# Tuning a minibinder against a PI-PLC X-box domain

A loop proline is the landmark of this site on the PI-PLC X-box domain of Dictyostelium discoideum 1-phosphatidylinositol 4,5-bisphosphate phosphodiesterase. The starting 64-residue minibinder gathers nonpolar side chains around it, and also reaches a target strand and helix. Nothing here comes from an assay: structures and effects on binding are all model predictions.

Target: QDTSKPLSYYFINSSHNTYLSGHQLKGLSTSEMYTNTLRQGCKCVELDVWDGNDGDPIIFHGNTLTSQIKFSHVCETIKARGFETSPYPVILSLEVHCSVPQQIMMANHMKEIFGEMLPTPLPEGTKELPTLDSLKYKILLKG

Starting binder: SDDDDKEFLLLVRLKKKGDDYDYLLIARKNGKVSFVEKSEKQKEKYAFMVELAKELVERYKKKQ

A model of the two together, with the target as the first chain:
């Protein structure tokens, strides 16, 4: 009964990954900001994904042009740092503005980088959400 | 829009399709969760999620 309740509650606790507000952080890479956020214990991070000029999607925050970074690089950072403070799932809140071809590139990057961290399919007939414990070390994509 | 309060999560549930598998995605709206069919809207806005769902089904099939 209540095994799905923690996962629903987990979705409520999101954090904005917008630590670009201070000009004192000028020069800090987007991956360093993701690293710092994850190390502080935040388990939901926001990725705003846009077309890159070379066909490879980028993360870009509309507030500053200095925050542009490859989508794949952010994925590598999440893989490397996402479970340092806790084994419970990392939620990627994806806001996708890129074209279908670059969305295919997103998928290719996530398949390669996250591998088995992507959740296993639930059996046919499953009526309940998986338990939070069954999703340890998993990356959940929300869009 | 009204669709902005519906979130899709890449948690797939297998759905039999003859001798093969299709999938359902999890959608959340107004705090309620359901398993939903993929739609044409997902074809363009969530193409990455459709590609990943297909991969996850293929991985399951290879482990059988």
């Amino acid at each position: 009964q209540d095994t799905s309740k923690p996962l629903s509650y987990y979705f409520i606790n999101s954090s904005h990954n917008t630590y670009l507000s201070g000009h004192q952080l000028k020069g800090l890479s987007t991956s360093e900001m993701y690293t710092n956020t994850l190390r502080q214990g935040c388990k939901c991070v926001e990725l705003d994904v846009w077309d890159g000029n070379d066909g490879d999607p980028i993360i870009f925050h509309g507030n500053t042009l200095t925050s542009q970074i490859k989508f794949s690089h952010v994925c590598e950072t999440i893989k490397a740092r996402g479970f340092e403070t806790s084994p419970y799932p990392v939620i990627l809140s994806l806001e996708v503005h890129c074209s279908v071809p670059q969305q295919i590139m997103m998928a290719n990057h996530m398949k390669e980088i996250f591998g088995e961290m992507l959740p296993t399919p639930l059996p046919e007939g499953t009526k309940e959400l998986p338990t939070l414990d069954s999703l340890k070390y998993k990356i959940l994509l929300k869009g | 829009s009204d669709d902005d309060d519906k979130e899709f999560l890449l948690l797939v549930r297998l759905k039999k399709k003859g001798d093969d598998y299709d999938y359902l995605l999890i959608a959340r709206k107004n705090g309620k969760v359901s398993f939903v069919e993929k739609s044409e809207k997902q074809k363009e806005k969530y193409a990455f999620m459709v590609e990943l769902a297909k991969e996850l089904v293929e991985r399951y099939k290879k482990k059988q």

Each candidate adds mutations to the template, meaning the best binder so far.

## 1. L25I

Following L25I, the binder is predicted to hold the target slightly more tightly. Neither side chain makes a lasting target contact from this spot in the binder's third strand. Beta-branched isoleucine generally suits strands, so the benefit may lie in the fold. This becomes the template.

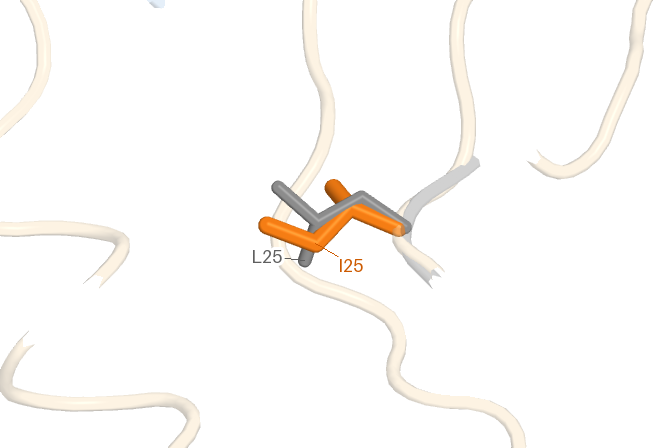
L25I, old side chain gray and new orange, with no target residue (blue in close-ups) near enough to draw. In every panel, a dashed line is a polar contact in that particular model; the discussion ignores those that don't recur across predictions.

## 2. A27V and E55D

Between the template and this candidate, the better predicted binder is the template. Binder position 27 stays off the target, while the shorter Asp55 in the second helix still meets target Lys111. Binder Tyr46 loses target Gly143, but other contacts form, leaving the cause unclear.

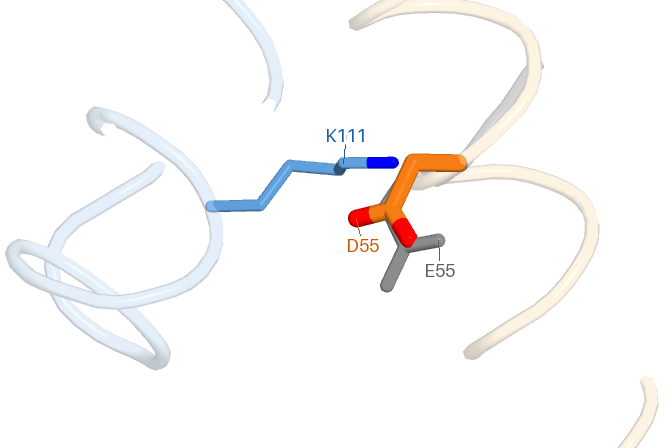
E55D beside target Lys111.

## 3. F8E and R59E

According to the prediction, these mutations make the binder about as good as before. Binder position 8 keeps its backbone hydrogen bond to target Gly143, which needs no particular side chain. Binder Glu59 trades arginine's hydrogen bond to the target's Gly115 backbone for a salt bridge with its Lys111, plausibly an even exchange. The template stays.

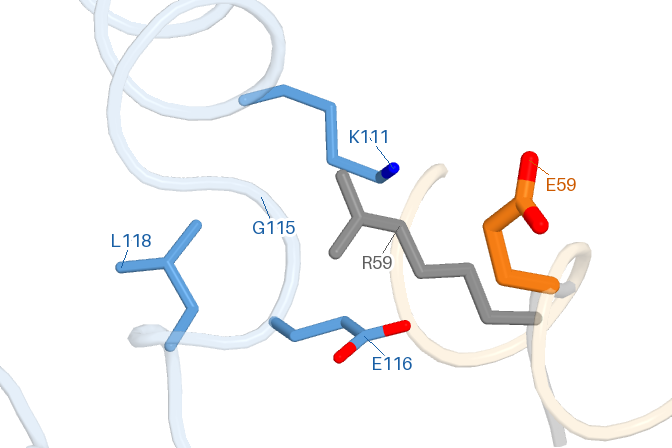
R59E with target Lys111, Gly115, Glu116 and Leu118.

## 4. E7F and E55D

Following E7F and E55D, the modelled complex is less stable. Binder Glu7 only grazes the target, whereas Phe7 rests against its Phe11 and Lys142; binder Asp55 keeps target Lys111. Contacts with the target loop at Glu124, Leu129 and Pro130 drop out, which may outweigh the ring's contribution. Neither mutation is kept.

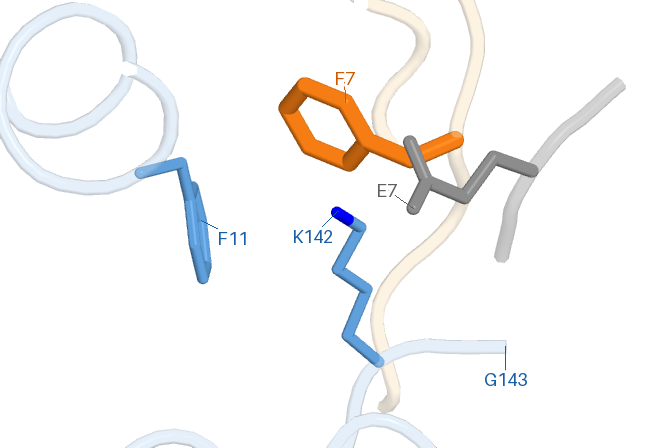
E7F with target Phe11, Lys142 and Gly143.

## 5. E7D, L9I and R13L

The computed consequence is roughly preserved binding. Binder Asp7 gains a salt bridge to target Lys142, while Ile9 gives up target Leu140. Binder Leu13 still touches target Leu122 and Thr126 but cannot supply arginine's side-chain hydrogen bond. Gains and losses seem to cancel, and the template stands.

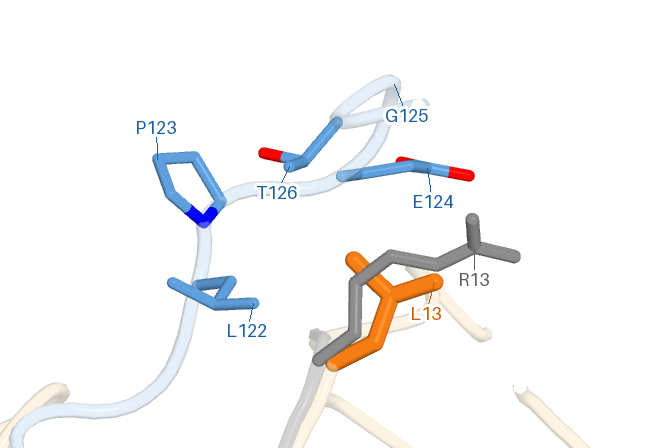
R13L along the target loop from Leu122 to Thr126.

## 6. L9N, L10D and V12F

With these mutations, binding is expected to fall far below the template's. Binder Leu9 nestles among target Phe11, Leu140 and Lys142, but Asn9 only skims that area. Binder Asp10 and Phe12 keep their predecessors' contacts, which puts a charge against target Leu141. Polar groups on a greasy surface are a likely cost, though no mutation is isolated. All are dropped.

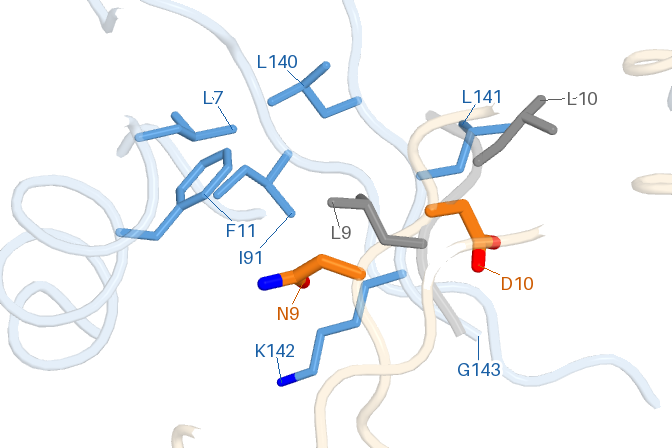
L9N and L10D near target Phe11, Leu140, Leu141 and Lys142.

## 7. L14N and R59S

Following L14N and R59S, the binder is predicted to bind far less tightly, so the template stays. Binder Asn14 adds a hydrogen bond to the target's Leu122 backbone but loses leucine's contact with target Pro121. Binder Ser59 bonds to target Lys111 instead of Gly115. Since candidate 3 tolerates losing Arg59, uncovering the proline is the likelier problem.

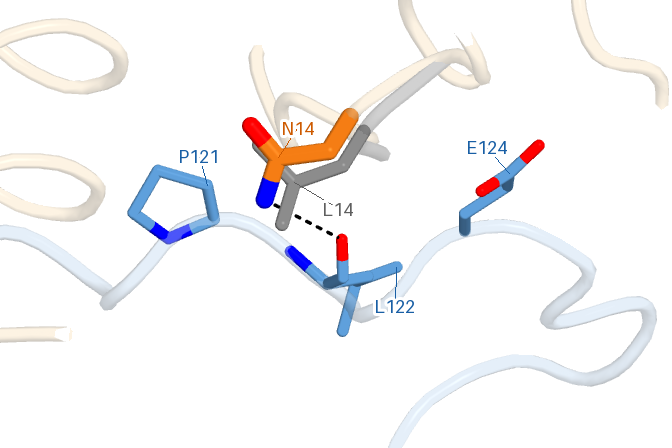
L14N with target Pro121, Leu122 and Glu124.

## 8. F8R and L14F

Of this candidate and the template, the template is by far the better predicted binder, and it remains. Both positions keep their backbone bonds, and binder Phe14 touches target Pro121 and Glu124. Elsewhere, contacts with target Leu129, Pro130 and Lys142 are lost as others appear. The ring may nudge the binder out of place, but Arg8 could also be responsible.

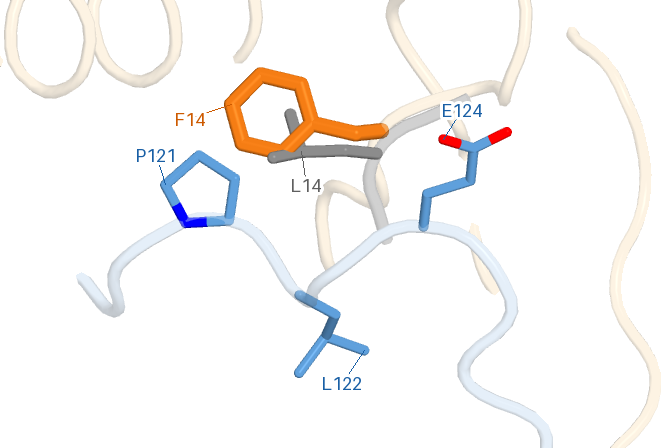
L14F with target Pro121, Leu122 and Glu124.

## 9. L9Q, V33W and E44W

According to the prediction, this set makes the binder worse at holding the target. Binder Trp33 gains target Ser8 and Phe11, but Gln9 loses target Leu140. Binder Trp44 leaves the interface, where glutamate touches target Val100 and bonds through its backbone to Gln103. The losses apparently dominate, and the set is dropped.

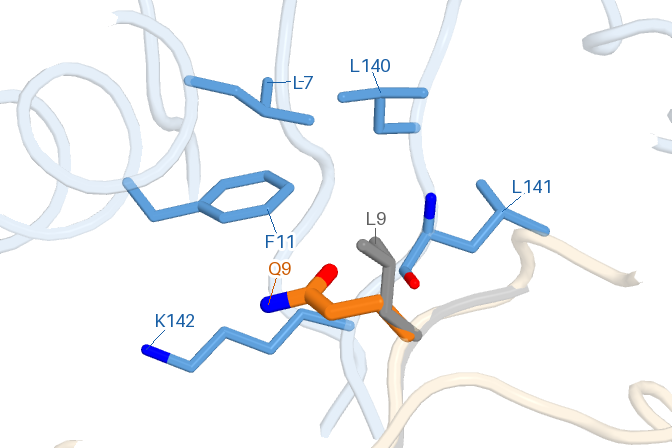
L9Q near target Phe11, Leu140 and Lys142.

## 10. I26P and S39T

Following I26P and S39T, the modelled complex is more stable. Binder Pro26 touches target Leu129 as isoleucine does, and position 39 stays off the target. Binder Lys45 gains a backbone hydrogen bond to target Gln103. Proline usually disrupts strands, but here either mutation might subtly reseat the binder. Both enter the template.

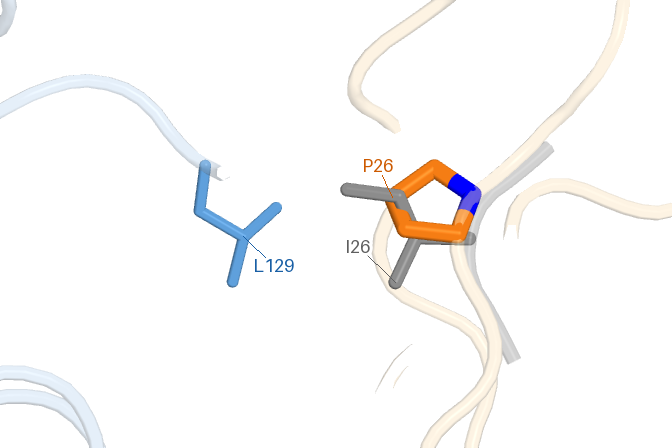
I26P beside target Leu129.

## 11. L9F, F35G and L56M

The predicted consequence is greatly weakened binding. Binder Phe9 keeps target Lys142, and Met56 sits more firmly than leucine against target Leu118 and Pro121. Binder Gly35, however, loses the ring's contacts with target Leu122 and Lys127, and glycine may also loosen its strand. That makes F35G the main suspect. The template is unchanged.

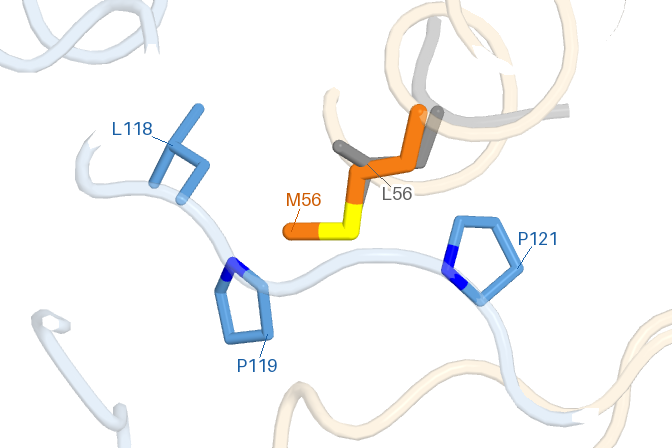
L56M with target Leu118, Pro119 and Pro121.

## 12. A27V, Q42E and E55D

With these mutations, binding is expected to stay about level with the template's. Binder positions 27 and 42 lie outside the interface before and after, and Asp55 retains target Lys111. The binder's first strand picks up target Tyr9 while contacts with target Lys142 lapse, perhaps in balance. Nothing is carried forward.

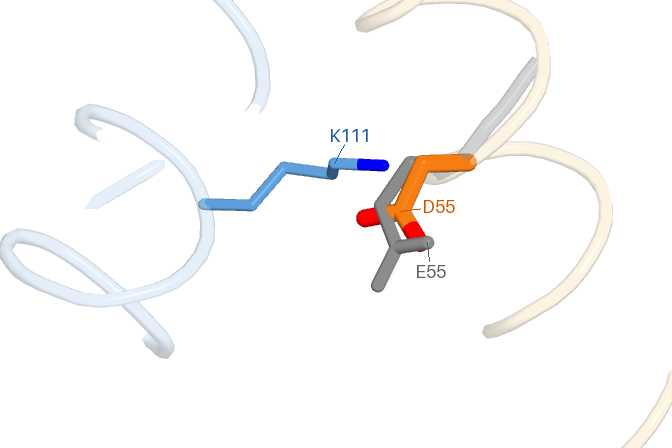
E55D next to target Lys111.

## 13. A27V, K38F and E55D

Following these mutations, the binder is predicted to bind more tightly. Binder positions 27 and 38 stay clear of the target, and Asp55 again meets target Lys111. The gains appear indirect: binder Glu7, Arg28 and Phe35 reach target Lys142, Phe11 and Leu129, respectively. Comparison with candidate 12 points toward K38F, although the absence of Q42E could matter too. This becomes the template.

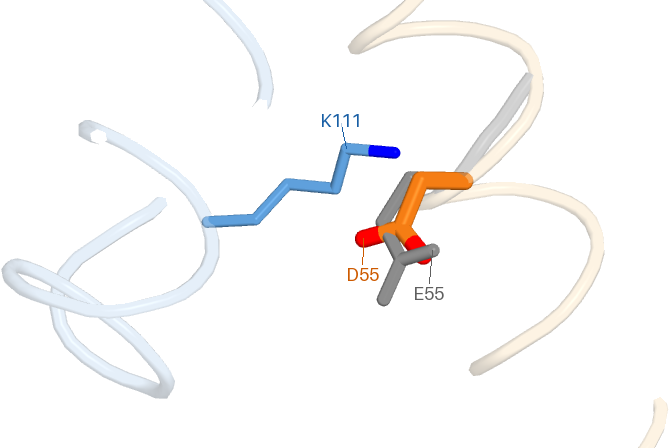
E55D with target Lys111.

## 14. K45S and E51W

Between the template and this candidate, the prediction favors neither. Binder Ser45 loses the backbone bond to target Gln103. Binder Trp51 keeps target Ile104 and Ala107, swapping a salt bridge to Lys111 for a hydrogen bond to Asn108. Binder Asp55 takes over that salt bridge, which may compensate. The template stays.

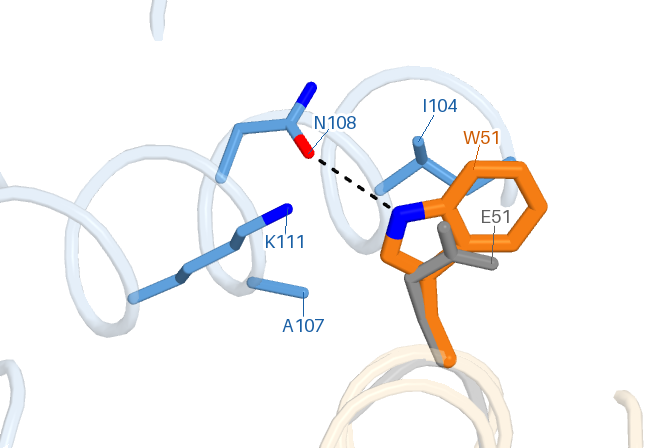
E51W with target Ile104, Ala107, Asn108 and Lys111.

## What this target wants

The best design is candidate 13, carrying L25I, I26P, A27V, K38F, S39T and E55D. It is predicted to bind far better than the start, with a confidently modelled interface.

Final binder: SDDDDKEFLLLVRLKKKGDDYDYLIPVRKNGKVSFVEFTEKQKEKYAFMVELAKDLVERYKKKQ

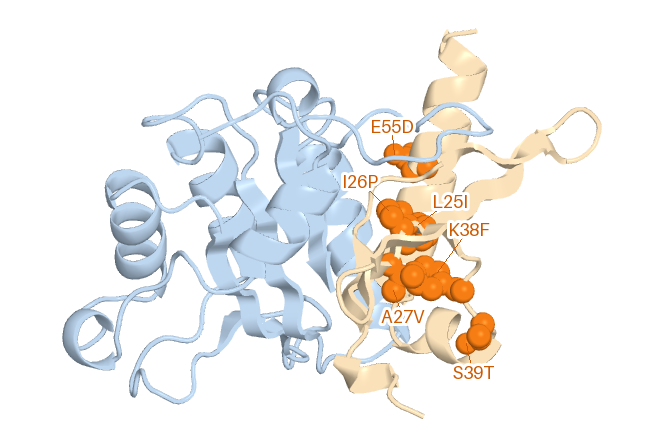
The final complex, target pale blue and binder pale orange, with side chains changed from the start as orange spheres.

The predictions favor backbone pairing from binder positions 8 and 10 to target Gly143 and Leu141, and from 12 and 14 to target Leu122. Around these bonds they favor aliphatic side chains at binder positions 9, 10, 12 and 14, plus a ring at 35. Binder Phe48 and Leu52, never varied, cover the target helix, while the backbone around binder positions 44 to 48 engages target Gln103. An acidic side chain near target Lys111 fits well.

Candidates with polar residues at binder positions 9, 10 or 14, rings at 9, 12 or 14, or glycine at 35 all fare worse, though always with several mutations at once. The predicted gains come from keeping the nonpolar contacts intact and adjusting positions at the rim of the interface or behind it.